The target was an acetyltransferase (GNAT) family protein from Pseudomonas.

Target sequence: MRSQCGSGLAREGGGSVTHELAGPPPSRASRVVAPPRPQLSRNAQAMTMEDLEQIVDSECSDLLVVRAAGGGSILGALTLIHFRIPTGIRAWIEDVVVDASARGQGVGKALIQAAIEKSQNLRARTLDLTSNPDREPAHRLYEGAGFSVRTTKVYRHIK

Starting binder sequence: DDDDDNVLELELIRKNKVPVVMSISPVGDGDDDDDDDIRVVFFNFFSLLKKKEKKANSKKEREKREKLLKDILDFFNSDEVRKLLKEINGDDQ

Predicted complex (target, then binder):
């Protein structure tokens, strides 16, 4: 049953990949030029319309946005990932961002509450997210919305 | 009636469908006294989604959807959002 979510992508963004390793290993030692820098941040490609359409077209993703009324600017966004596994439906919040000009207007709270309600509508057994330890305002938002810290480790495959 | 100054729109974006839009009142981040108002709005929103989904069949509706997608793309590609996403996803240096 591949039809709704694409079989290999159920964990896209849902793997809590915000734990960061120290920068990648140097690619070479024999060069005269400056040592290579990690390319991840320098190669962060601009999202294409095709990339966005894949998110919107996926049955495993819901993209939530907040904008000013009347078709105004986008003020914030949240991606809700949800997928079925043998133990039920799991949901993950990914990429919660709020424009700096819109902070303090309840945009983040609205996005998080909408994601919670959507996950309940989907009958997800769990709703999870990860957050870097340094993002304290986000932590207050999440804890105020009823999230609690887990002790589960996240492992990233290193190439 | 002066709520136009503070009205925000929450939109659920779906393939080939008219976005469902709901107005929300700003309540400030991190204030715990406002949770009940937020929950009431969102409960009604998703109940309405089950009943009101429309396909975007007209040229005008498709063009409105395409503009919305372009506005979302520009948001994600803005310098500020790209920086935030890099921080969230743990990219250093």
């Amino acid at each position: 049953m591949r039809s709704q979510c694409g079989s290999g992508l159920a964990r896209e963004g849902g793997g809590s990949v915000t734990h960061e390793l120290a920068g990648p290993p140097p690619s070479r030692a024999s060069r005269v030029v400056a040592p290579p820098r990690p390319q991840l941040s320098r190669n962060a490609q601009a999202m294409t319309m095709e990339d966005l359409e894949q998110i919107v077209d996926s049955e495993c993703s819901d993209l939530l946005v907040v904008r000013a009324a009347g078709g105004g600017s986008i003020l914030g966004a949240l991606t809700l990932i949800h997928f079925r596994i043998p133990t039920g439906i799991r949901a993950w919040i990914e990429d919660v961002v709020v424009d700096a000009s819109a902070r303090g207007q309840g945009v983040g709270k609205a996005l998080i509450q909408a994601a919670i309600e959507k996950s309940q509508n989907l009958r997800a057994r769990t709703l999870d997210l990860t957050s870097n330890p340094d993002r304290e305002p986000a932590h207050r938002l999440y804890e105020g919305a009823g999230f609690s810290v887990r002790t589960t480790k996240v492992y990233r495959h290193i190439k | 009636d002066d709520d136009d100054d503070n009205v925000l729109e929450l939109e659920l974006i779906r393939k080939n469908k008219v976005p469902v839009v709901m107005s929300i009142s700003p309540v400030g981040d991190g204030d715990d006294d406002d949770d009940d108002d937020i929950r009431v709005v969102f409960f009604n929103f998703f109940s309405l989604l089950k009943k009101k989904e429309k396909k975007a069949n007209s040229k005008k509706e498709r063009e409105k959807r395409e503009k919305l997608l372009k506005d979302i793309l520009d948001f994600f590609n803005s310098d500020e959002v790209r920086k935030l996403l890099k921080e969230i996803n743990g990219d250093d240096q």

All structures and outcomes described here were model-based predictions, and none was tested experimentally.

## Step 1: Leu8Tyr and Asp34Ser

Where Leu8Tyr and Asp34Ser were made, the binder's predicted affinity was preserved. Leu8, on the binder's first strand, had rested against target Val66. The larger tyrosine also reached target Leu75 and Val107 and hydrogen-bonded to Gln105, while position 34, in the first helix, made no lasting contact either way. Losses elsewhere, including the salt bridge from binder Asp35 to target Lys109, may have offset the gains. The starting design remained the parent sequence.

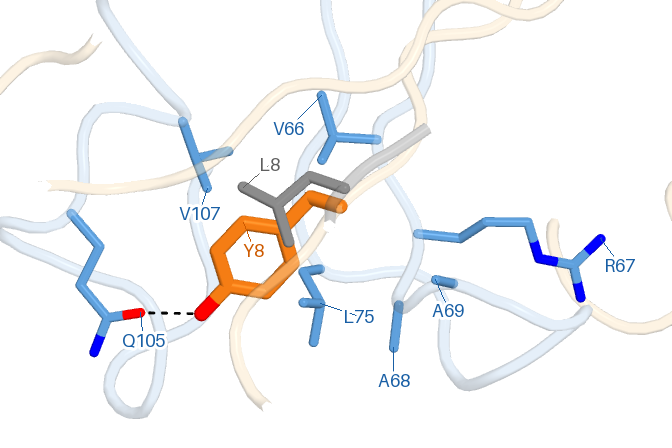
Leu8Tyr, with the old side chain in gray, the new in orange and target residues, including Val66, Leu75, Gln105 and Val107, in blue. These views use one predicted model apiece and draw its polar contacts as dashes; only those that persist from model to model count as bonds in the text.

## Step 2: Lys70Met and Asp71Thr

With Lys70Met and Asp71Thr, binding was expected to be essentially untouched. In the binder's second helix, methionine settled against target Met49, which lysine had only grazed, and threonine met target Ile74 as aspartate had. Binder Arg82 lost its hydrogen bond to target Ala44. Neither change was kept.

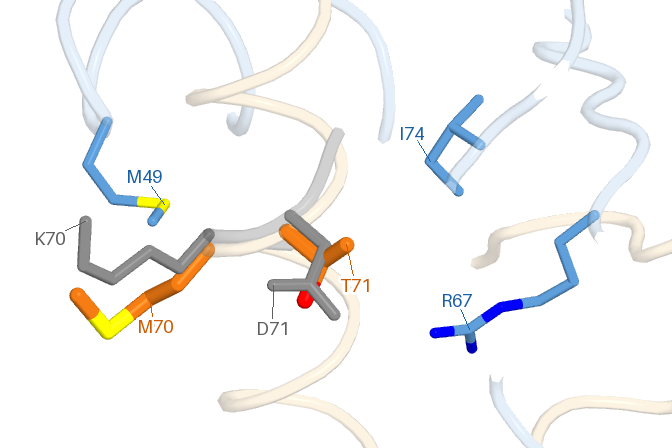
Lys70Met and Asp71Thr beside target Met49, Arg67 and Ile74.

## Step 3: Glu9Ile and Arg82Val

The variant carrying Glu9Ile and Arg82Val, set against the parent sequence, was modelled as an equivalent binder. Isoleucine gave up a hydrogen bond to target Gly70 but retained the pairing with Arg67, which used only main-chain atoms. Valine, in the third helix, dropped the bond to target Ala44. Both lost bonds thus seemed dispensable, and the parent sequence stood.

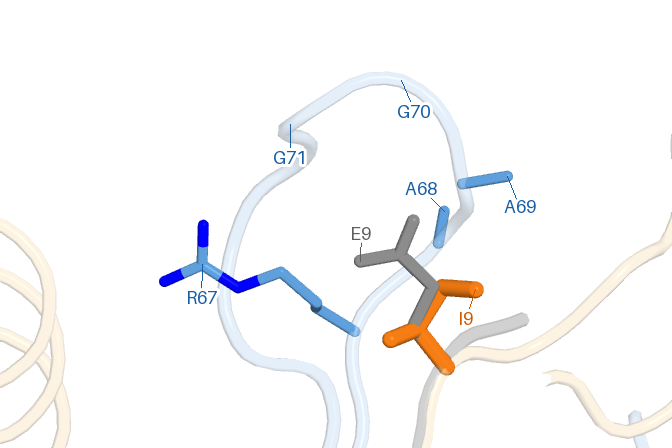
Glu9Ile beside target Arg67, Ala69 and Gly70.

## Step 4: Val27Tyr and Glu80Met

Per the model, Val27Tyr with Glu80Met probably left recognition of the target intact. Methionine removed a negative charge from the third helix near target Asp99, but sacrificed a hydrogen bond to the Ala100 backbone, and these effects may have cancelled. The binder's loop residue 27 went from brushing target Gln105 and Gly106 to making no consistent contact. The pair was set aside.

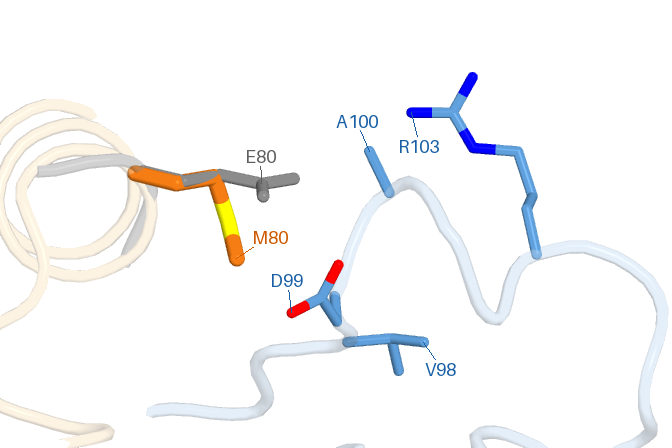
Glu80Met near target Asp99 and Ala100.

## Step 5: Pro26Lys and Asp79Pro

For the binder in complex with the target, Pro26Lys plus Asp79Pro was computed to be affinity-neutral. The long lysine side chain extended from a binder loop to lie against target Gln105, which proline had scarcely reached. Position 79, in the third helix, had no stable partner before or after. The parent sequence was retained.

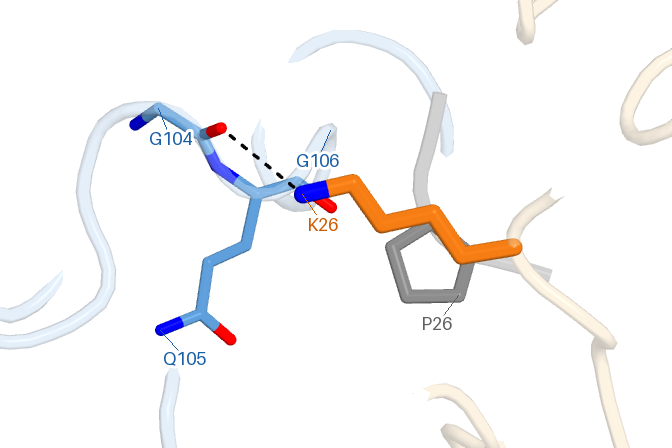
Pro26Lys beside target Gly104, Gln105 and Gly106.

## Step 6: Glu11Leu and Pro26Lys

Glu11Leu and Pro26Lys left the binder's predicted hold on the target tighter than that of the parent sequence. On the first strand, leucine kept the main-chain bond to target Val65 and replaced a salt bridge to Arg67 with packing, which the hydrocarbon portion of an arginine can support. Binder Lys26 only grazed target Gln105.

Because Pro26Lys had brought no gain in step 5, Glu11Leu was the likelier cause, although it was never tried alone. Both changes entered the parent sequence.

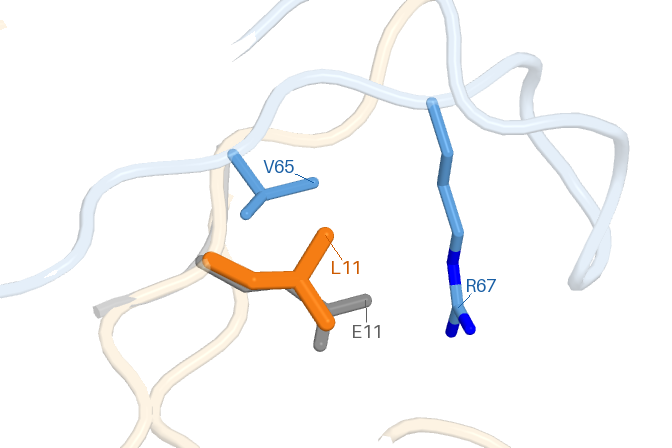
Glu11Leu beside target Val65 and Arg67.

## Step 7: Leu12Val and Glu87Phe

Where Leu12Val and Glu87Phe were made, computed affinity held steady. The shorter valine, on the first strand, still met target Leu64 but no longer Asp62. In the third helix, phenylalanine lay against target Asn132 and Arg135, where glutamate had made no lasting contact. The exchange brought no net benefit and was not adopted.

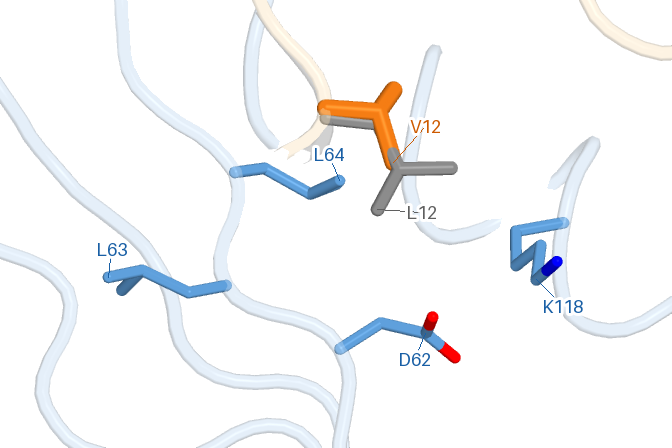
Leu12Val near target Asp62, Leu63 and Leu64.

## Step 8: Phe46Gly and Asn89Trp

With Phe46Gly and Asn89Trp, binding was expected to stay about the same. Glycine removed a first-helix ring that had touched target Glu117, Lys118 and Asn121, and tryptophan forfeited the third helix's hydrogen bond to target Asp95. New packing elsewhere, such as binder Phe45 against target Ala114, may have compensated, but the contacts did not fully explain this tolerance. Neither change was carried forward.

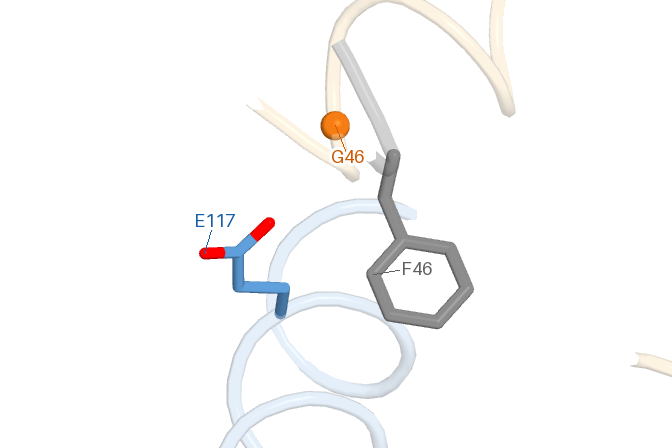
Phe46Gly near target Glu117, with the old binder superimposed on the new pose.

## Step 9: Leu8Met and Phe45Val

The variant with Leu8Met and Phe45Val was predicted to bind about as well as the parent sequence. Like tyrosine earlier, methionine reached beyond target Val66 to Leu75 and Val107, while valine gave up a faint contact between the first helix and target Glu117. Leucine apparently already supplied enough nonpolar surface at binder position 8, and the parent sequence stood.

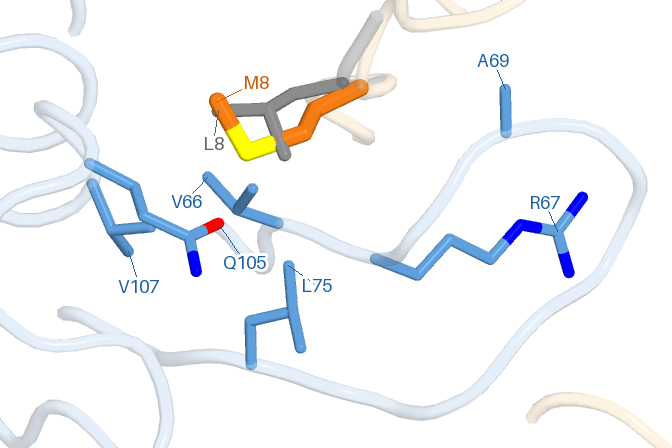
Leu8Met among target Val66, Leu75 and Val107.

## Step 10: Arg14Lys and Ile38Leu

Per the model, Arg14Lys with Ile38Leu probably enhanced recognition of the target. Arg14, in the loop after the binder's first strand, had merely brushed target Val56. Lysine carried the same charge on a shorter side chain, and it formed a salt bridge with target Asp62 and a hydrogen bond to the Ser61 backbone. In the first helix, leucine met target Lys109, whereas the differently branched isoleucine had lacked a steady partner in the parent sequence.

Either conservative change could have improved the fit, and both were carried forward.

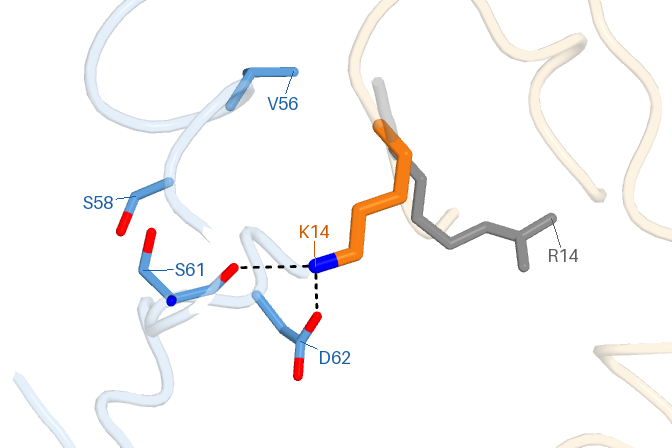
Arg14Lys beside target Val56, Ser58, Ser61 and Asp62.

## Step 11: Leu8Ser and Arg82Lys

In the modelled complex, Leu8Ser plus Arg82Lys was strongly affinity-reducing. Leucine had covered target Val66 and Val107, whereas the small, polar serine only skimmed the surface, and neighboring binder residues Val7 and Glu9 lost their packing against target Ala69. Lysine failed to keep arginine's hydrogen bond to target Ala44.

That bond had been lost harmlessly in steps 2 and 3, so suspicion fell on serine. A need for hydrophobic bulk at position 8 would also fit the tolerance of tyrosine and methionine. The pair was rejected.

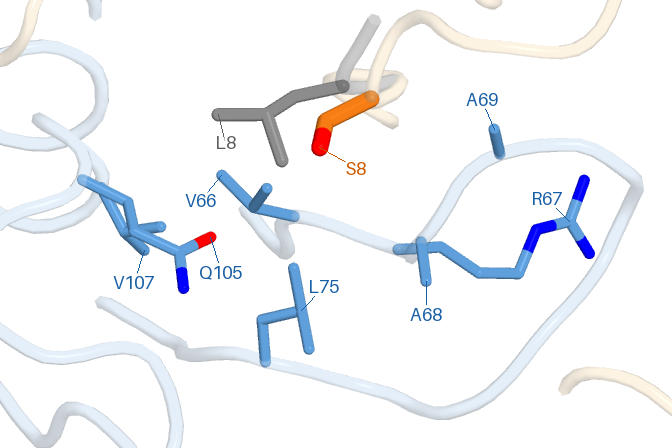
Leu8Ser near target Val66, Ala69, Leu75 and Val107.

## Step 12: Leu12Ile and Lys15Phe

Leu12Ile and Lys15Phe left the binder's computed hold looser than that of the parent sequence. Isoleucine preserved the contacts with target Asp62 and Leu64. In the adjoining loop, phenylalanine still touched target Asp57 and added packing and a main-chain bond with Val56. These local contacts did not explain the decline, although losses elsewhere, such as binder Phe42 parting from target Ala110, may have contributed. Both changes were discarded.

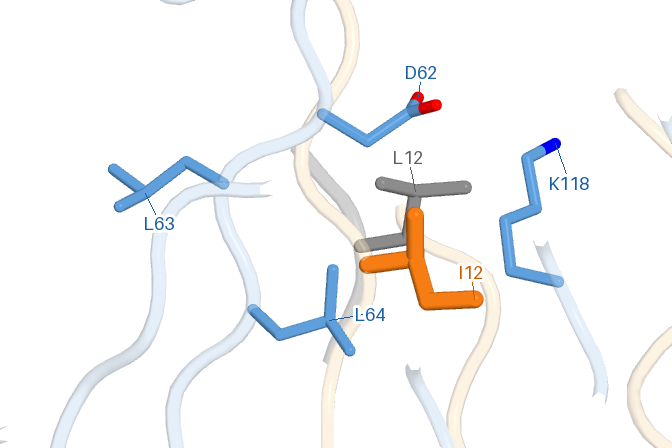
Leu12Ile near target Asp62, Leu64 and Lys118.

## Step 13: Leu12Met and Phe76Ser

Where Leu12Met and Phe76Ser were made, predicted affinity slipped. Methionine met target Asp62 and Leu64 just as leucine had. Phe76, in the binder's second helix, had occupied a hydrophobic patch formed by target Met47, Leu63 and Ala77, of which serine only grazed Met47. Losing the ring was the more plausible cause, though methionine could not be cleared. The parent sequence was retained.

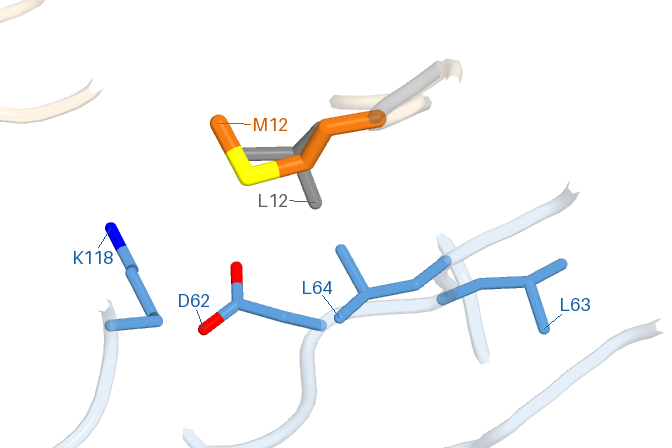
Leu12Met beside target Asp62, Leu63 and Leu64.

## Step 14: Phe46Trp and Gly90Glu

With Phe46Trp and Gly90Glu, binding was expected to improve. Tryptophan kept phenylalanine's packing against target Ala114, Glu117, Lys118 and Asn121. Its larger ring also reached Leu64 and, having an NH group, donated a hydrogen bond to the Ala114 backbone. Position 90 made no stable contact either way, but nearby in the third helix, binder Asp91 gained a hydrogen bond to target Asn132 and a salt bridge with Arg135.

Since glycine had been tolerated at position 46, any benefit there presumably came from the interactions peculiar to tryptophan. The two changes were not separated, and both were kept.

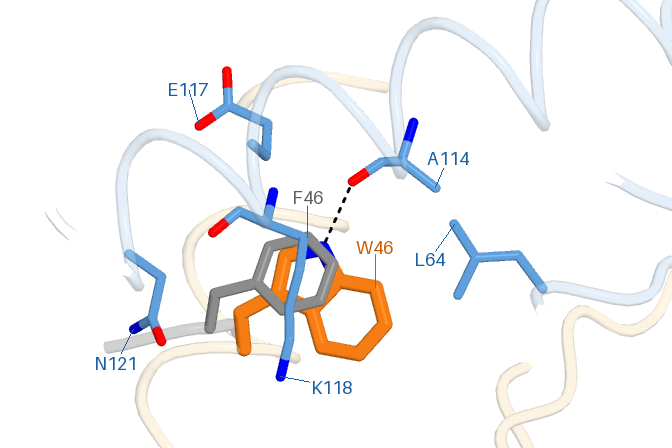
Phe46Trp among target Leu64, Ala114, Glu117, Lys118 and Asn121.

## Step 15: Leu38Met and Phe43Met

The variant with Leu38Met and Phe43Met, set against the parent sequence, was an equivalent binder in the model. In the first helix, Met38 stayed against target Gln113 but traded Lys109 for Ala110, while position 43 hardly reached target Glu117 with either side chain. Neither change was adopted.

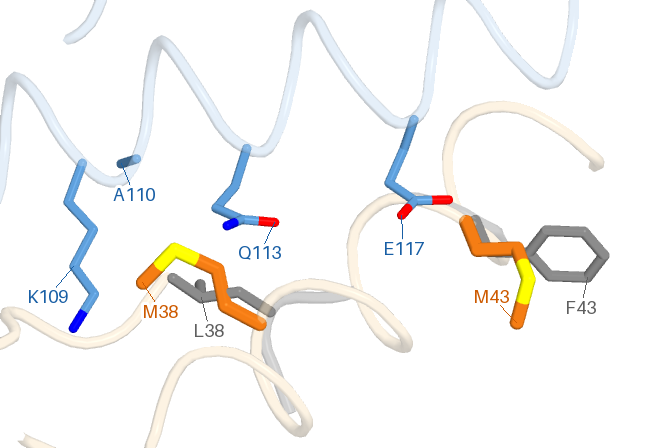
Leu38Met and Phe43Met near target Lys109, Ala110, Gln113 and Glu117.

## The resulting design

The best design carried Glu11Leu, Arg14Lys, Pro26Lys, Ile38Leu, Phe46Trp and Gly90Glu. It was predicted to bind far better than the starting design, and its interface was modelled with confidence.

Final binder sequence: DDDDDNVLELLLIKKNKVPVVMSISKVGDGDDDDDDDLRVVFFNFWSLLKKKEKKANSKKEREKREKLLKDILDFFNSDEVRKLLKEINEDDQ

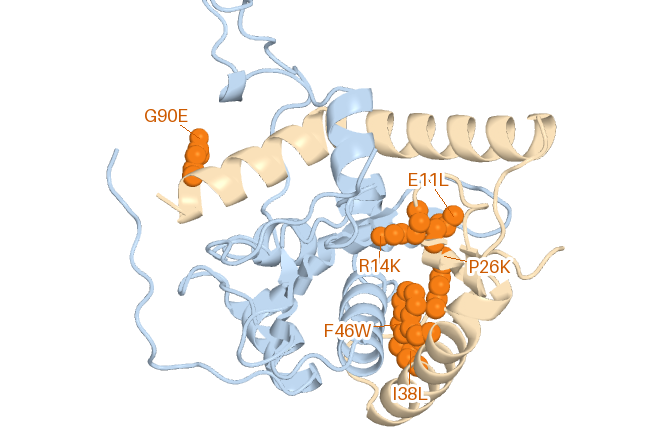
The whole final complex, with the target in pale blue, the binder in pale orange and side chains that differ from the start as orange spheres.

The predictions favored a binder strand paired through its backbone with target Val65 and Arg67, with a sizeable hydrophobic side chain at position 8 over target Val66 and Val107. The binder's helices supplied further nonpolar surface: Phe42 lay along the target helix bearing Ala114, while Leu69, Ile72, Leu73, Phe75 and Phe76 covered the region around target Met47, Leu52 and Ile74. Of these helix residues, only Phe76 was varied.

The favored additions were leucine at binder position 11 against target Arg67, lysine at 14 beside target Asp62, leucine at 38 against target Lys109, and tryptophan at 46 spanning target Leu64 and Ala114. Each arrived with a second change, so its individual merit remained an inference.

The predictions argued against small polar residues at binder position 8 above all, probably at 76 as well, and against combining Leu12Ile with Lys15Phe. Extra contacts alone often brought no gain, so the safest course was to keep the hydrophobic patches covered while refining shape and hydrogen bonding around them.